Scientist: The target is phenol hydroxylase from Actinomycetes, possibly one domain of it: MAIKSLGEYNFPSRSAAENYGDDQLVSVWFQDTLWFAAPVMFRAPRAMTWAEFKDQLFVPFAEEDPDYDPAAGRTWTLHGKPFEPQDGQSLADLGVRHKDVIGTRVAA

The starting nanobody, numbered sequentially, is: EVQLVESGGGLVQPGGSLRLSCAASGFAVSSNFISWVRQAPGKGLEWIGRIDTDGHTQYNPSLKSLVTISRDNSKNTLYLQMNSLRAEDTATYYCAKDRDYYDPIIPAGYFAYWGQGTTVTVSS

This is the structural model for those sequences.
Amino acid sequence: MAIKSLGEYNFPSRSAAENYGDDQLVSVWFQDTLWFAAPVMFRAPRAMTWAEFKDQLFVPFAEEDPDYDPAAGRTWTLHGKPFEPQDGQSLADLGVRHKDVIGTRVAA
Amino acid sequence: EVQLVESGGGLVQPGGSLRLSCAASGFAVSSNFISWVRQAPGKGLEWIGRIDTDGHTQYNPSLKSLVTISRDNSKNTLYLQMNSLRAEDTATYYCAKDRDYYDPIIPAGYFAYWGQGTTVTVSS
């Protein structure tokens, strides 16, 4: 399908929030892995609970790393600051916004 | 064919500055999320930051004051400006692009395309 263009200064953003409806892009940065350095990007409903996000998106990707330990505790950051997401909170409740990066590392 | 070619590395004295380039082909830099990543000798990979399709940047908090990512869409090129360099900034620097967001139901291979890297050595 050809993309209709109105010129470079009028070109719509491919990642604008409007393109995702009730979903958003959210990334996870594994701060202590040697396997994958850049944040991995997910598409997730804003209303997805933290438990659902972990079970449906985070864990399936994390398990591709043969060193992943599902029993290990993890710490989390949002906007560079520690936060304590609870399983029943939605991404929206947690303040996770479109294109945010959630940092993570295995707890000491 | 998707390619990323880093350049601009070299020897620099402590306290110096350097601008690295990442020339892209086979895709538009303005339509992709692209990261800078580095690897110091004997160390793991470290994310530096990324630029999104709107030109907004996000950085590793520990490096935010030392680096700036920018791009020139007409040249299809990204830049990494580094200032106040120290010996610990000695590393090979890579740019990398994601294919798309990860979908666990249709795992079409999420691996980013990577360049071959450019080496920065900070030494007296």

Colleague: All structures here are computer models, and effects on binding are predicted from them, not measured.

Scientist: What does Thr53Asp/Pro107Ile/Tyr110Arg do? The binder's CDR2 Thr53 hydrogen-bonds to target Ser13 and Ser15. In CDR3, Pro107 has no stable partner, while Tyr110 touches target Phe36, Val40, Met41 and Phe61.

Colleague: It roughly matches the start in silico, so the start remains the parent sequence. Asp53 adds a hydrogen bond to the target's Arg14 backbone, Ile107 pairs backbones with target Met41, and Arg110 forms a salt bridge with target Glu64. Losing some of the tyrosine's contacts may offset these gains.

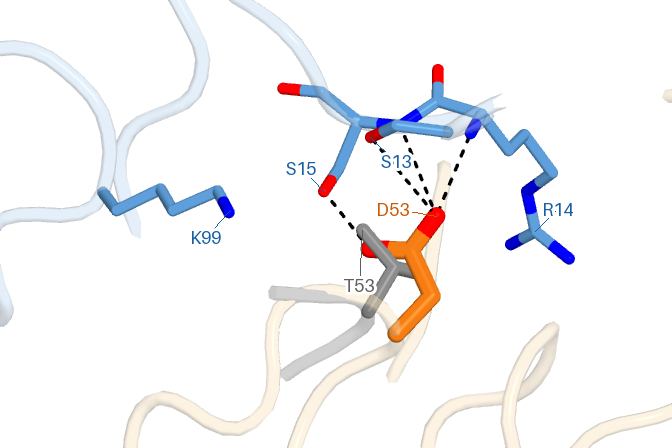
Thr53Asp beside target Ser13, Arg14, Ser15 and Lys99, with the old side chain gray, the new one orange and target residues blue. The close-ups each come from a single predicted structure, whose polar contacts are dashed; a bond that most other predictions lack is treated as absent in the text.

Scientist: And Ser35Asn/Arg50Lys/Asp98Ile? CDR1 Ser35 and CDR3 Asp98 only graze the target, while CDR2 Arg50 hydrogen-bonds to target Ser27 and the Lys99 backbone.

Colleague: This mutant underperforms in silico. Asn35 rests on target Ala38, and Lys50 keeps the Ser27 bond but loses the backbone one. Lysine may be a poor substitute for arginine's broader hydrogen-bonding group.

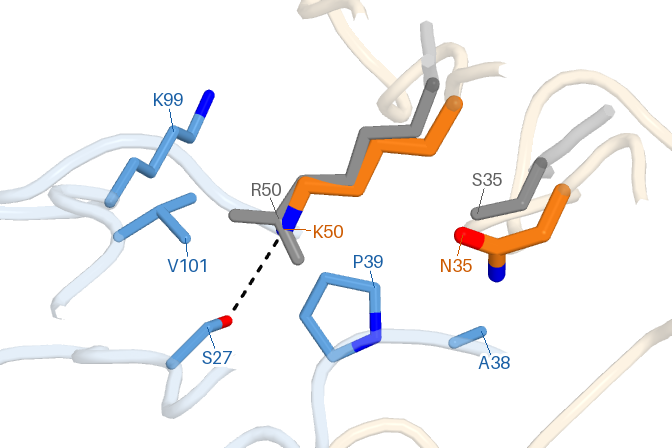
Arg50Lys/Ser35Asn with target Ser27, Ala38, Pro39 and Lys99.

Scientist: What about Thr53Asp/His56Asp/Phe111Leu? Thr53 bonds to those target serines, CDR2 His56 has no regular contact, and CDR3 Phe111 lies against target Trp35.

Colleague: It outperforms in silico and becomes the parent sequence. The binder shifts, with Asp53 bonding to the target's Arg14 and Ser15 backbones, Asp56 forming a salt bridge with target Lys99, and Leu111 settling on target Ala37 and Ala38. Both charge pairing and leucine's fit against small residues could contribute.

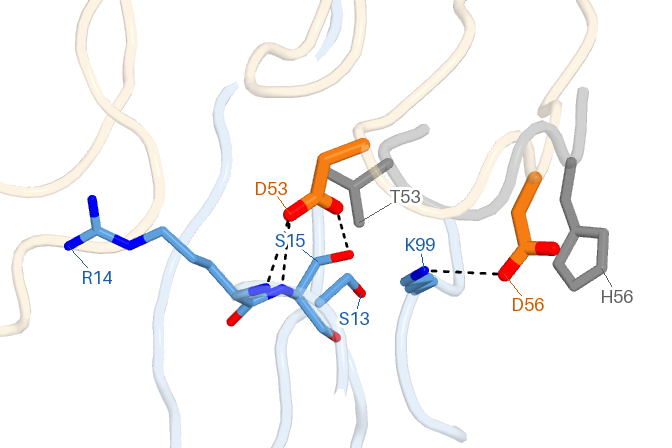
Thr53Asp/His56Asp with target Ser13, Arg14, Ser15 and Lys99.

Scientist: How does Arg50Met/Gln58Met fare? In this parent's CDR2, Arg50 bonds to target Ser27 and Gln58 touches target Val101.

Colleague: It underperforms by a wide margin in silico. Met58 still touches Val101, but Met50 only brushes target Met41. Methionine cannot replace arginine as a hydrogen-bond donor, which probably matters here.

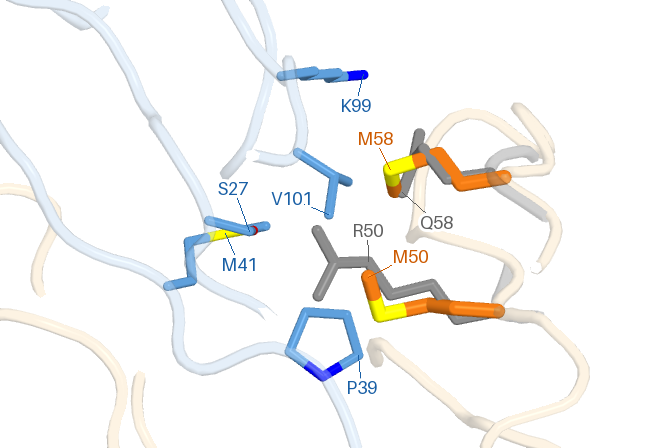
Arg50Met/Gln58Met with target Ser27, Met41 and Val101.

Scientist: Take Tyr101Phe/Gly109Val/Leu111Phe, all in CDR3. Tyr101 contacts target Ser15 and Leu25, Gly109 skims target Val40, and Leu111 covers the two target alanines.

Colleague: In silico, that underperforms the parent sequence. Phe101 adds target Arg14 and Met41, but Val109 finds no partner and Phe111 keeps only Ala38. Binder Ala108 also loses its backbone bond to Met41, so the extra bulk may displace the loop.

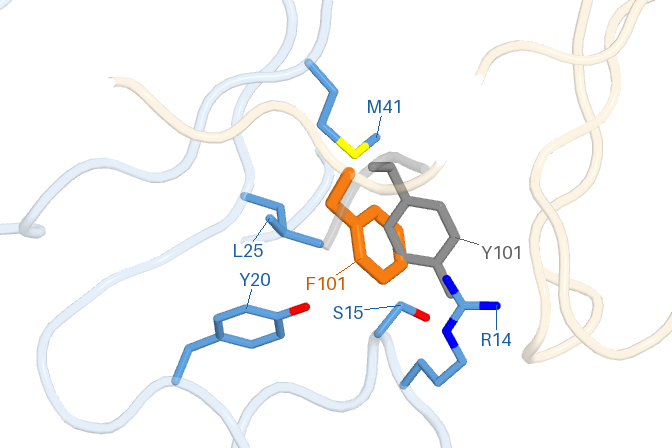
Tyr101Phe with target Arg14, Ser15, Leu25 and Met41.

Scientist: And Tyr101Asn/Tyr102Glu? The first tyrosine sits on target Ser15 and Leu25, the second on target Arg14.

Colleague: The pair outperforms in silico and is carried forward. Asn101 has no lasting contact, Glu102 only just reaches Arg14, and binder Ala108 loses its backbone bond here too. The contacts do not explain the gain.

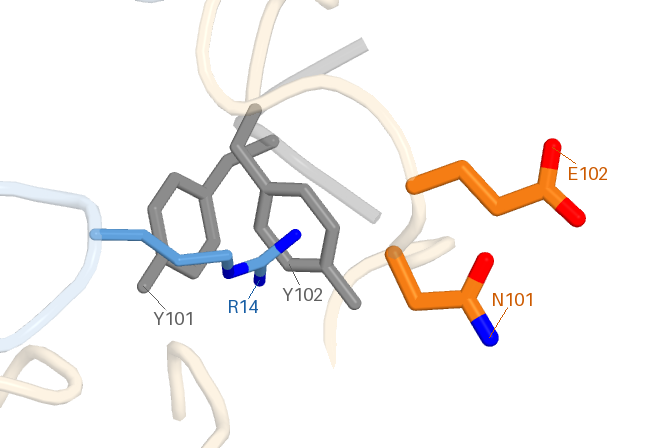
Tyr101Asn/Tyr102Glu near target Arg14, with the old binder overlaid on the new pose.

Scientist: What happens with Ala108Ser/Tyr110Arg? Ala108 grazes target Val40, while Tyr110 now touches target Phe36 and hydrogen-bonds to Glu64.

Colleague: Performance is about level in silico, so the parent sequence stays. Ser108 makes only light contact, Arg110 lies along target Trp35 and Phe36, and binder Gly109 gains a backbone bond to target Ala38. These may compensate for the lost Glu64 bond.

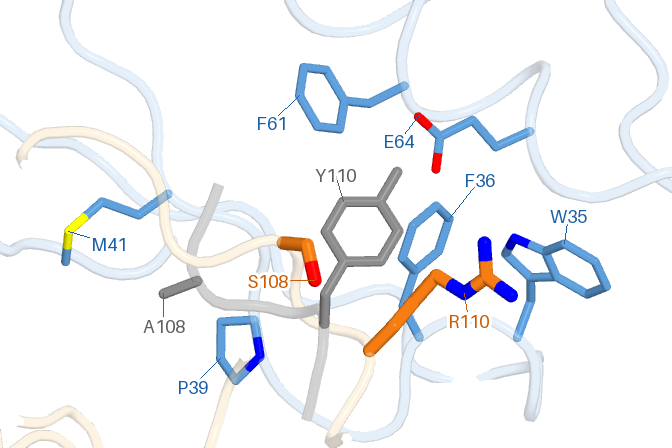
Tyr110Arg/Ala108Ser with target Trp35, Phe36 and Glu64.

Scientist: Consider Arg50Lys/Asp54Met/Pro104Ile. Arg50 bonds to target Ser27 and the Pro39 backbone. CDR2 Asp54 bonds to target Ser13 and pairs with Lys99, and CDR3 Pro104 touches target Arg14.

Colleague: That combination underperforms in silico. Lys50 retains only Ser27, Met54 rests on target Ser13 and Ala16 without either polar link, and Ile104 brushes target Met41. Weaker polar anchoring of CDR2 is a likely cause.

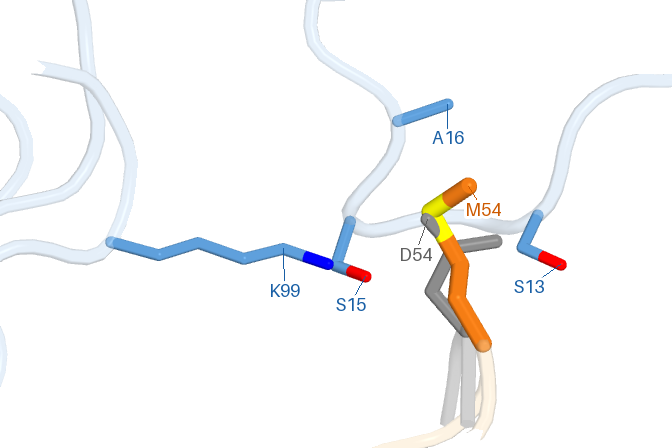
Asp54Met with target Ser13, Ala16 and Lys99.

Scientist: What of Asp53Arg/Tyr110Trp/Leu111Val? Asp53 bonds to target Arg14 and Ser15, Tyr110 contacts target Phe36 and Glu64, and Leu111 covers the alanines.

Colleague: It underperforms heavily in silico. All three new residues make only glancing contact. Arginine beside target Arg14 may be repelled, tryptophan may fit poorly and valine may be too short, but their effects cannot be separated.

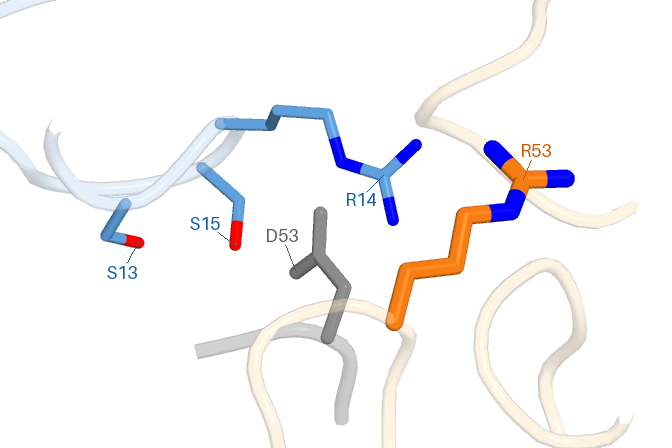
Asp53Arg with target Ser13, Arg14 and Ser15.

Scientist: And Asp54Gln/Gly109Trp? Asp54 engages target Ser13, Ala16 and Lys99, while Gly109 skims the target from Phe36 to Val40.

Colleague: This one roughly ties in silico and is not kept. Gln54 trades the Lys99 salt bridge for a hydrogen bond. Trp109 pairs backbones with target Met41 and reaches Arg43, but binder Arg50 loses target Pro39 and binder Leu111 loses target Ala37. Gains and losses seem to cancel.

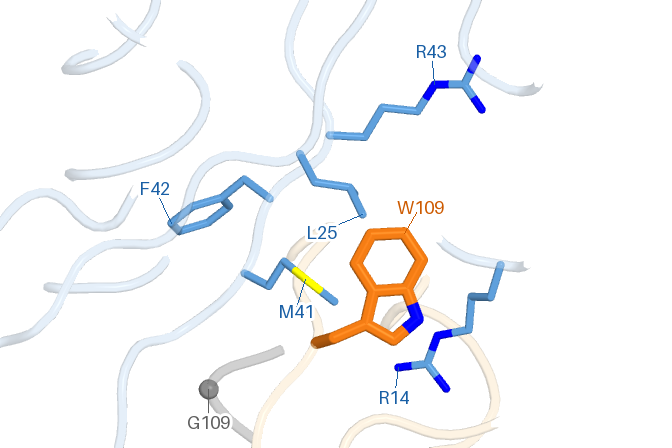
Gly109Trp with target Met41, Phe42 and Arg43, with the old binder overlaid on the new pose.

Scientist: How about Gln58Asn/Glu102Tyr/Pro107Ile? Gln58 rests on target Val101, Glu102 grazes target Arg14, and Pro107 lightly meets target Val40 and Met41.

Colleague: It outperforms in silico, giving a new parent sequence. Asn58 adds a bond to the target's Lys99 backbone, while Tyr102 has no stable partner. Ile107 lies against target Leu25, Met41 and Arg43 and pairs backbones with Met41, as binder Ile105 now does with Arg43. Unlike proline, isoleucine has a backbone NH to offer a strand. That may help, although Pro107Ile was also in the first mutant, which only tied.

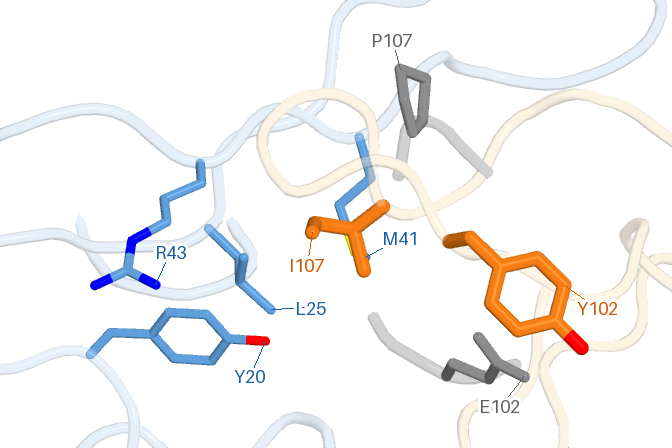
Pro107Ile/Glu102Tyr with target Tyr20, Leu25, Met41 and Arg43, with the old binder overlaid on the new pose.

Scientist: What does Ser31Asp/Asp53Ile do? CDR1 Ser31 brushes target Arg14, and Asp53 bonds to that residue's backbone and to target Ser15.

Colleague: Little changes in silico, and the parent sequence stands. Asp31 forms a salt bridge with Arg14. Ile53 leans on Arg14 and Ser15, bonding to the arginine through its own backbone. The new charge pair may make up for the aspartate removed.

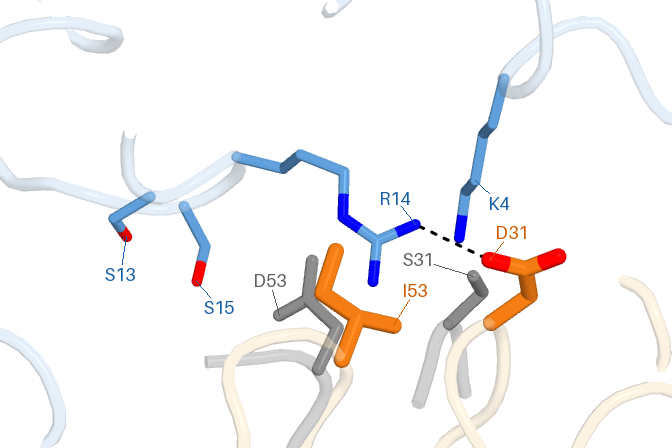
Asp53Ile/Ser31Asp with target Lys4, Ser13, Arg14 and Ser15.

Scientist: And Arg50His/Asp53Thr? Arg50 holds target Ser27 and Pro39, and Asp53 holds target Arg14 and Ser15.

Colleague: The mutant underperforms in silico. His50 has no consistent contact, and Thr53 merely skims target Pro12 through Arg14. Losing hydrogen bonds at both sites is the probable cost.

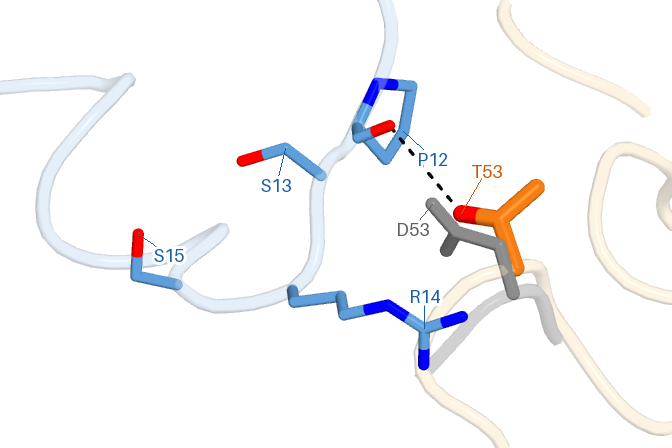
Asp53Thr with target Pro12, Ser13, Arg14 and Ser15.

Scientist: Take Asp56Gly/Gly109Ser/Leu111Phe. Asp56 pairs with target Lys99, Gly109 grazes target Ala38 through Val40, and Leu111 covers target Ala37 and Ala38.

Colleague: In silico it underperforms severely. Gly56 gives up the salt bridge, Ser109 makes only faint contact, and Phe111 again keeps just Ala38. The missing charge and the ring's poorer fit may both count.

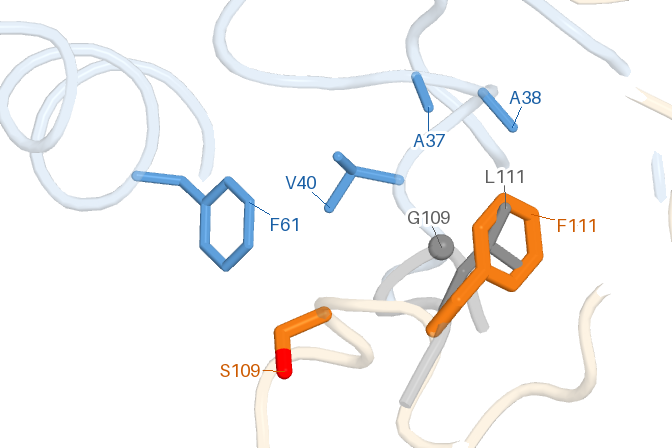
Gly109Ser/Leu111Phe with target Ala37, Ala38, Val40 and Phe61, with the old binder overlaid on the new pose.

Scientist: What about Phe33Asp/Asp53Leu? CDR1 Phe33 lies against target Arg14, Ser15 and Met41, and Asp53 bonds to the first two.

Colleague: It underperforms the parent sequence in silico. Asp33 hardly reaches Met41, and Leu53 touches Arg14 without hydrogen bonds. Since isoleucine was tolerated at 53, the lost aromatic ring is a plausible cause, though that earlier mutant also had Asp31.

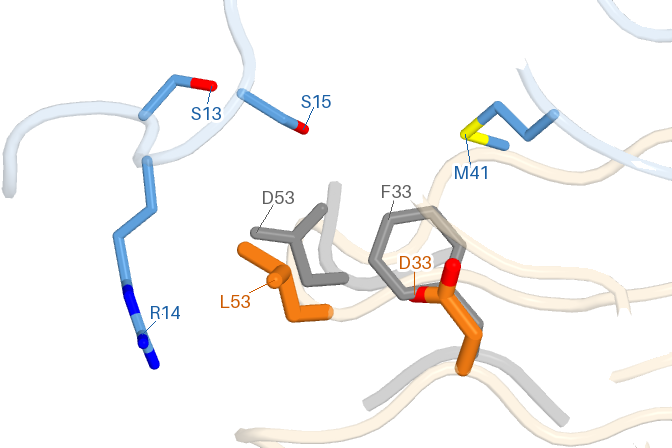
Asp53Leu/Phe33Asp with target Arg14, Ser15 and Met41.

Scientist: How does Val29Ile/Ile105Gly/Tyr110Arg compare? CDR1 Val29 has no regular partner, Ile105 pairs backbones with target Arg43, and Tyr110 touches target Phe61 and bonds to Glu64.

Colleague: It comes out about even in silico and is set aside. Ile29 remains unengaged, Gly105 keeps the backbone bond, and Arg110 touches Phe61 while forming a salt bridge with Glu64. Position 105 appears to work mainly through its backbone.

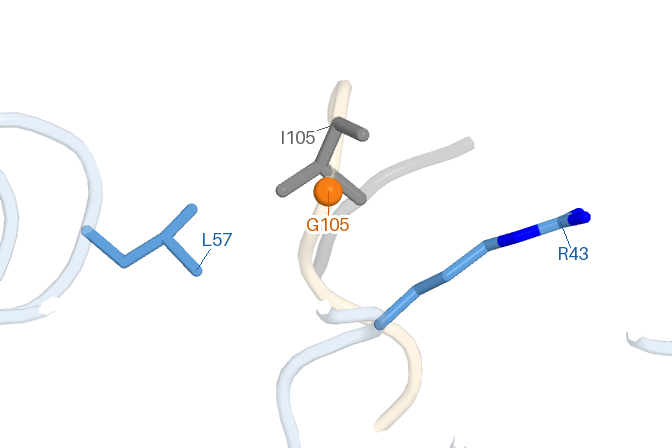
Ile105Gly with target Arg43 and Leu57.

Scientist: And Arg50Trp/Ile105Tyr? Arg50 bonds to target Ser27 and Pro39, and Ile105 to target Arg43.

Colleague: This pair underperforms in silico. Tyr105 preserves the backbone bond, whereas Trp50 presses against target Ser27, Pro39 and Met41 without hydrogen bonding. Bulk apparently cannot replace arginine's polar contacts.

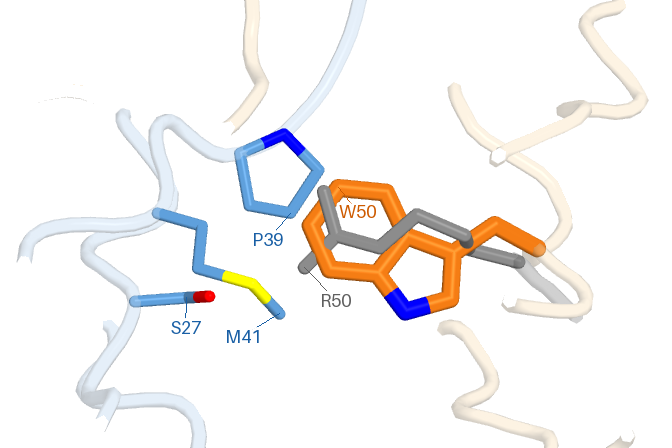
Arg50Trp with target Ser27, Pro39 and Met41.

Scientist: Consider Asp53Asn/Ile106Pro/Ile107Leu. Asp53 bonds to target Arg14 and Ser15, Ile106 touches target Phe42, and Ile107 engages target Leu25, Met41 and Arg43.

Colleague: It underperforms sharply in silico. Asn53 bonds to target Ser13 and Ser15, and Pro106 touches target Phe42 and Phe61, but Leu107 disengages and binder Ile105 loses its backbone bond. Proline's rigidity or the loss of strand-favoring isoleucines may disrupt the pairing.

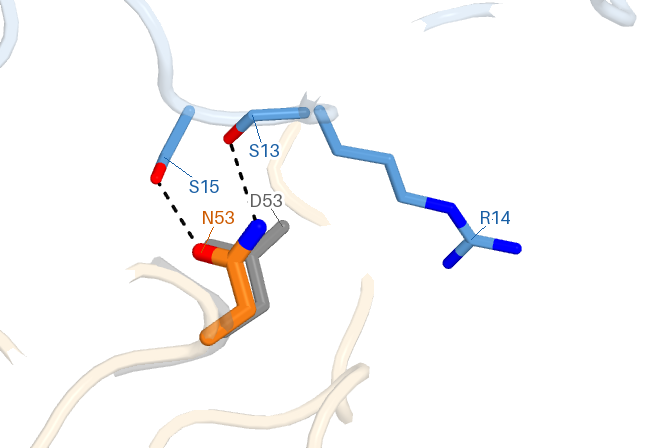
Asp53Asn with target Ser13, Arg14 and Ser15.

Scientist: What happens with Ile34Val/Tyr110Arg? CDR1 Ile34 has no stable target contact, and Tyr110 meets target Phe61 and Glu64.

Colleague: It is on a par with the parent sequence in silico and is not adopted. Val34 stays unengaged, while Arg110 keeps Phe61 and forms the Glu64 salt bridge. Either tyrosine or arginine seems able to serve this patch.

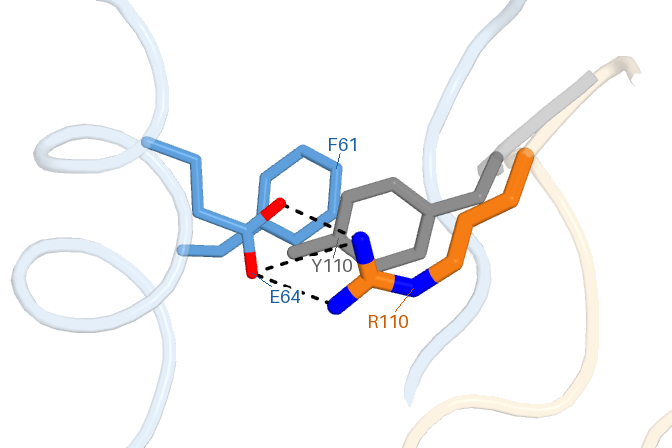
Tyr110Arg with target Phe61 and Glu64.

Scientist: Which sequence ranks best overall?

Colleague: The one carrying Thr53Asp/His56Asp/Gln58Asn/Tyr101Asn/Pro107Ile/Phe111Leu, with position 102 back at tyrosine. It far outperforms the start in silico, and its interface is confidently predicted: EVQLVESGGGLVQPGGSLRLSCAASGFAVSSNFISWVRQAPGKGLEWIGRIDDDGDTNYNPSLKSLVTISRDNSKNTLYLQMNSLRAEDTATYYCAKDRDNYDPIIIAGYLAYWGQGTTVTVSS

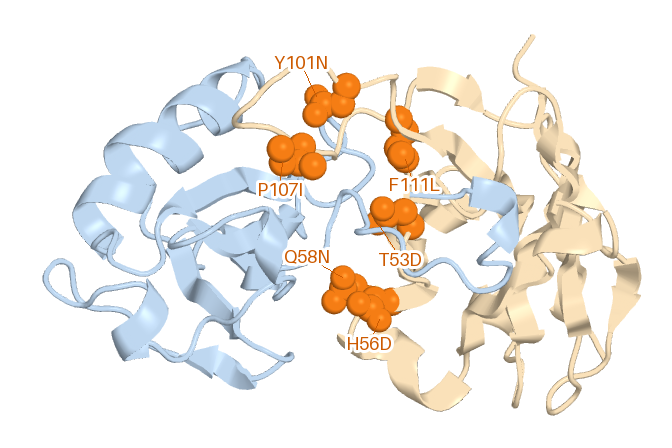
The final complex, with the target pale blue, the binder pale orange and side chains that differ from the start as orange spheres.

Scientist: So what does this target want from a binder?

Colleague: The predictions favor an acidic CDR2, with binder Asp52, Asp54 and Asp56 around target Lys99, and Asn58 bonding to its backbone. Binder Asp53 and Asp54 hydrogen-bond to the target's Ser13 to Ser15 loop, with binder Phe33 alongside. Arginine is preferred at 50, reaching target Ser27 and Pro39, and every mutant replacing it underperforms in silico.

In CDR3, they favor backbone pairing of positions 105, 107 and 108 with the target strand at Met41 and Arg43, with isoleucines at 106 and 107. Leucine at 111 suits target Ala37 and Ala38, and tyrosine or arginine at 110 suits target Phe61 and Glu64. Framework Trp47, Asn60 and Pro61 cover target Trp29.

The predictions argue against arginine at 53, removing the charge at 56, aspartate at 33, phenylalanine or valine at 111, and proline at 106 together with leucine at 107. Because the mutations come in groups, each single-position preference remains an inference.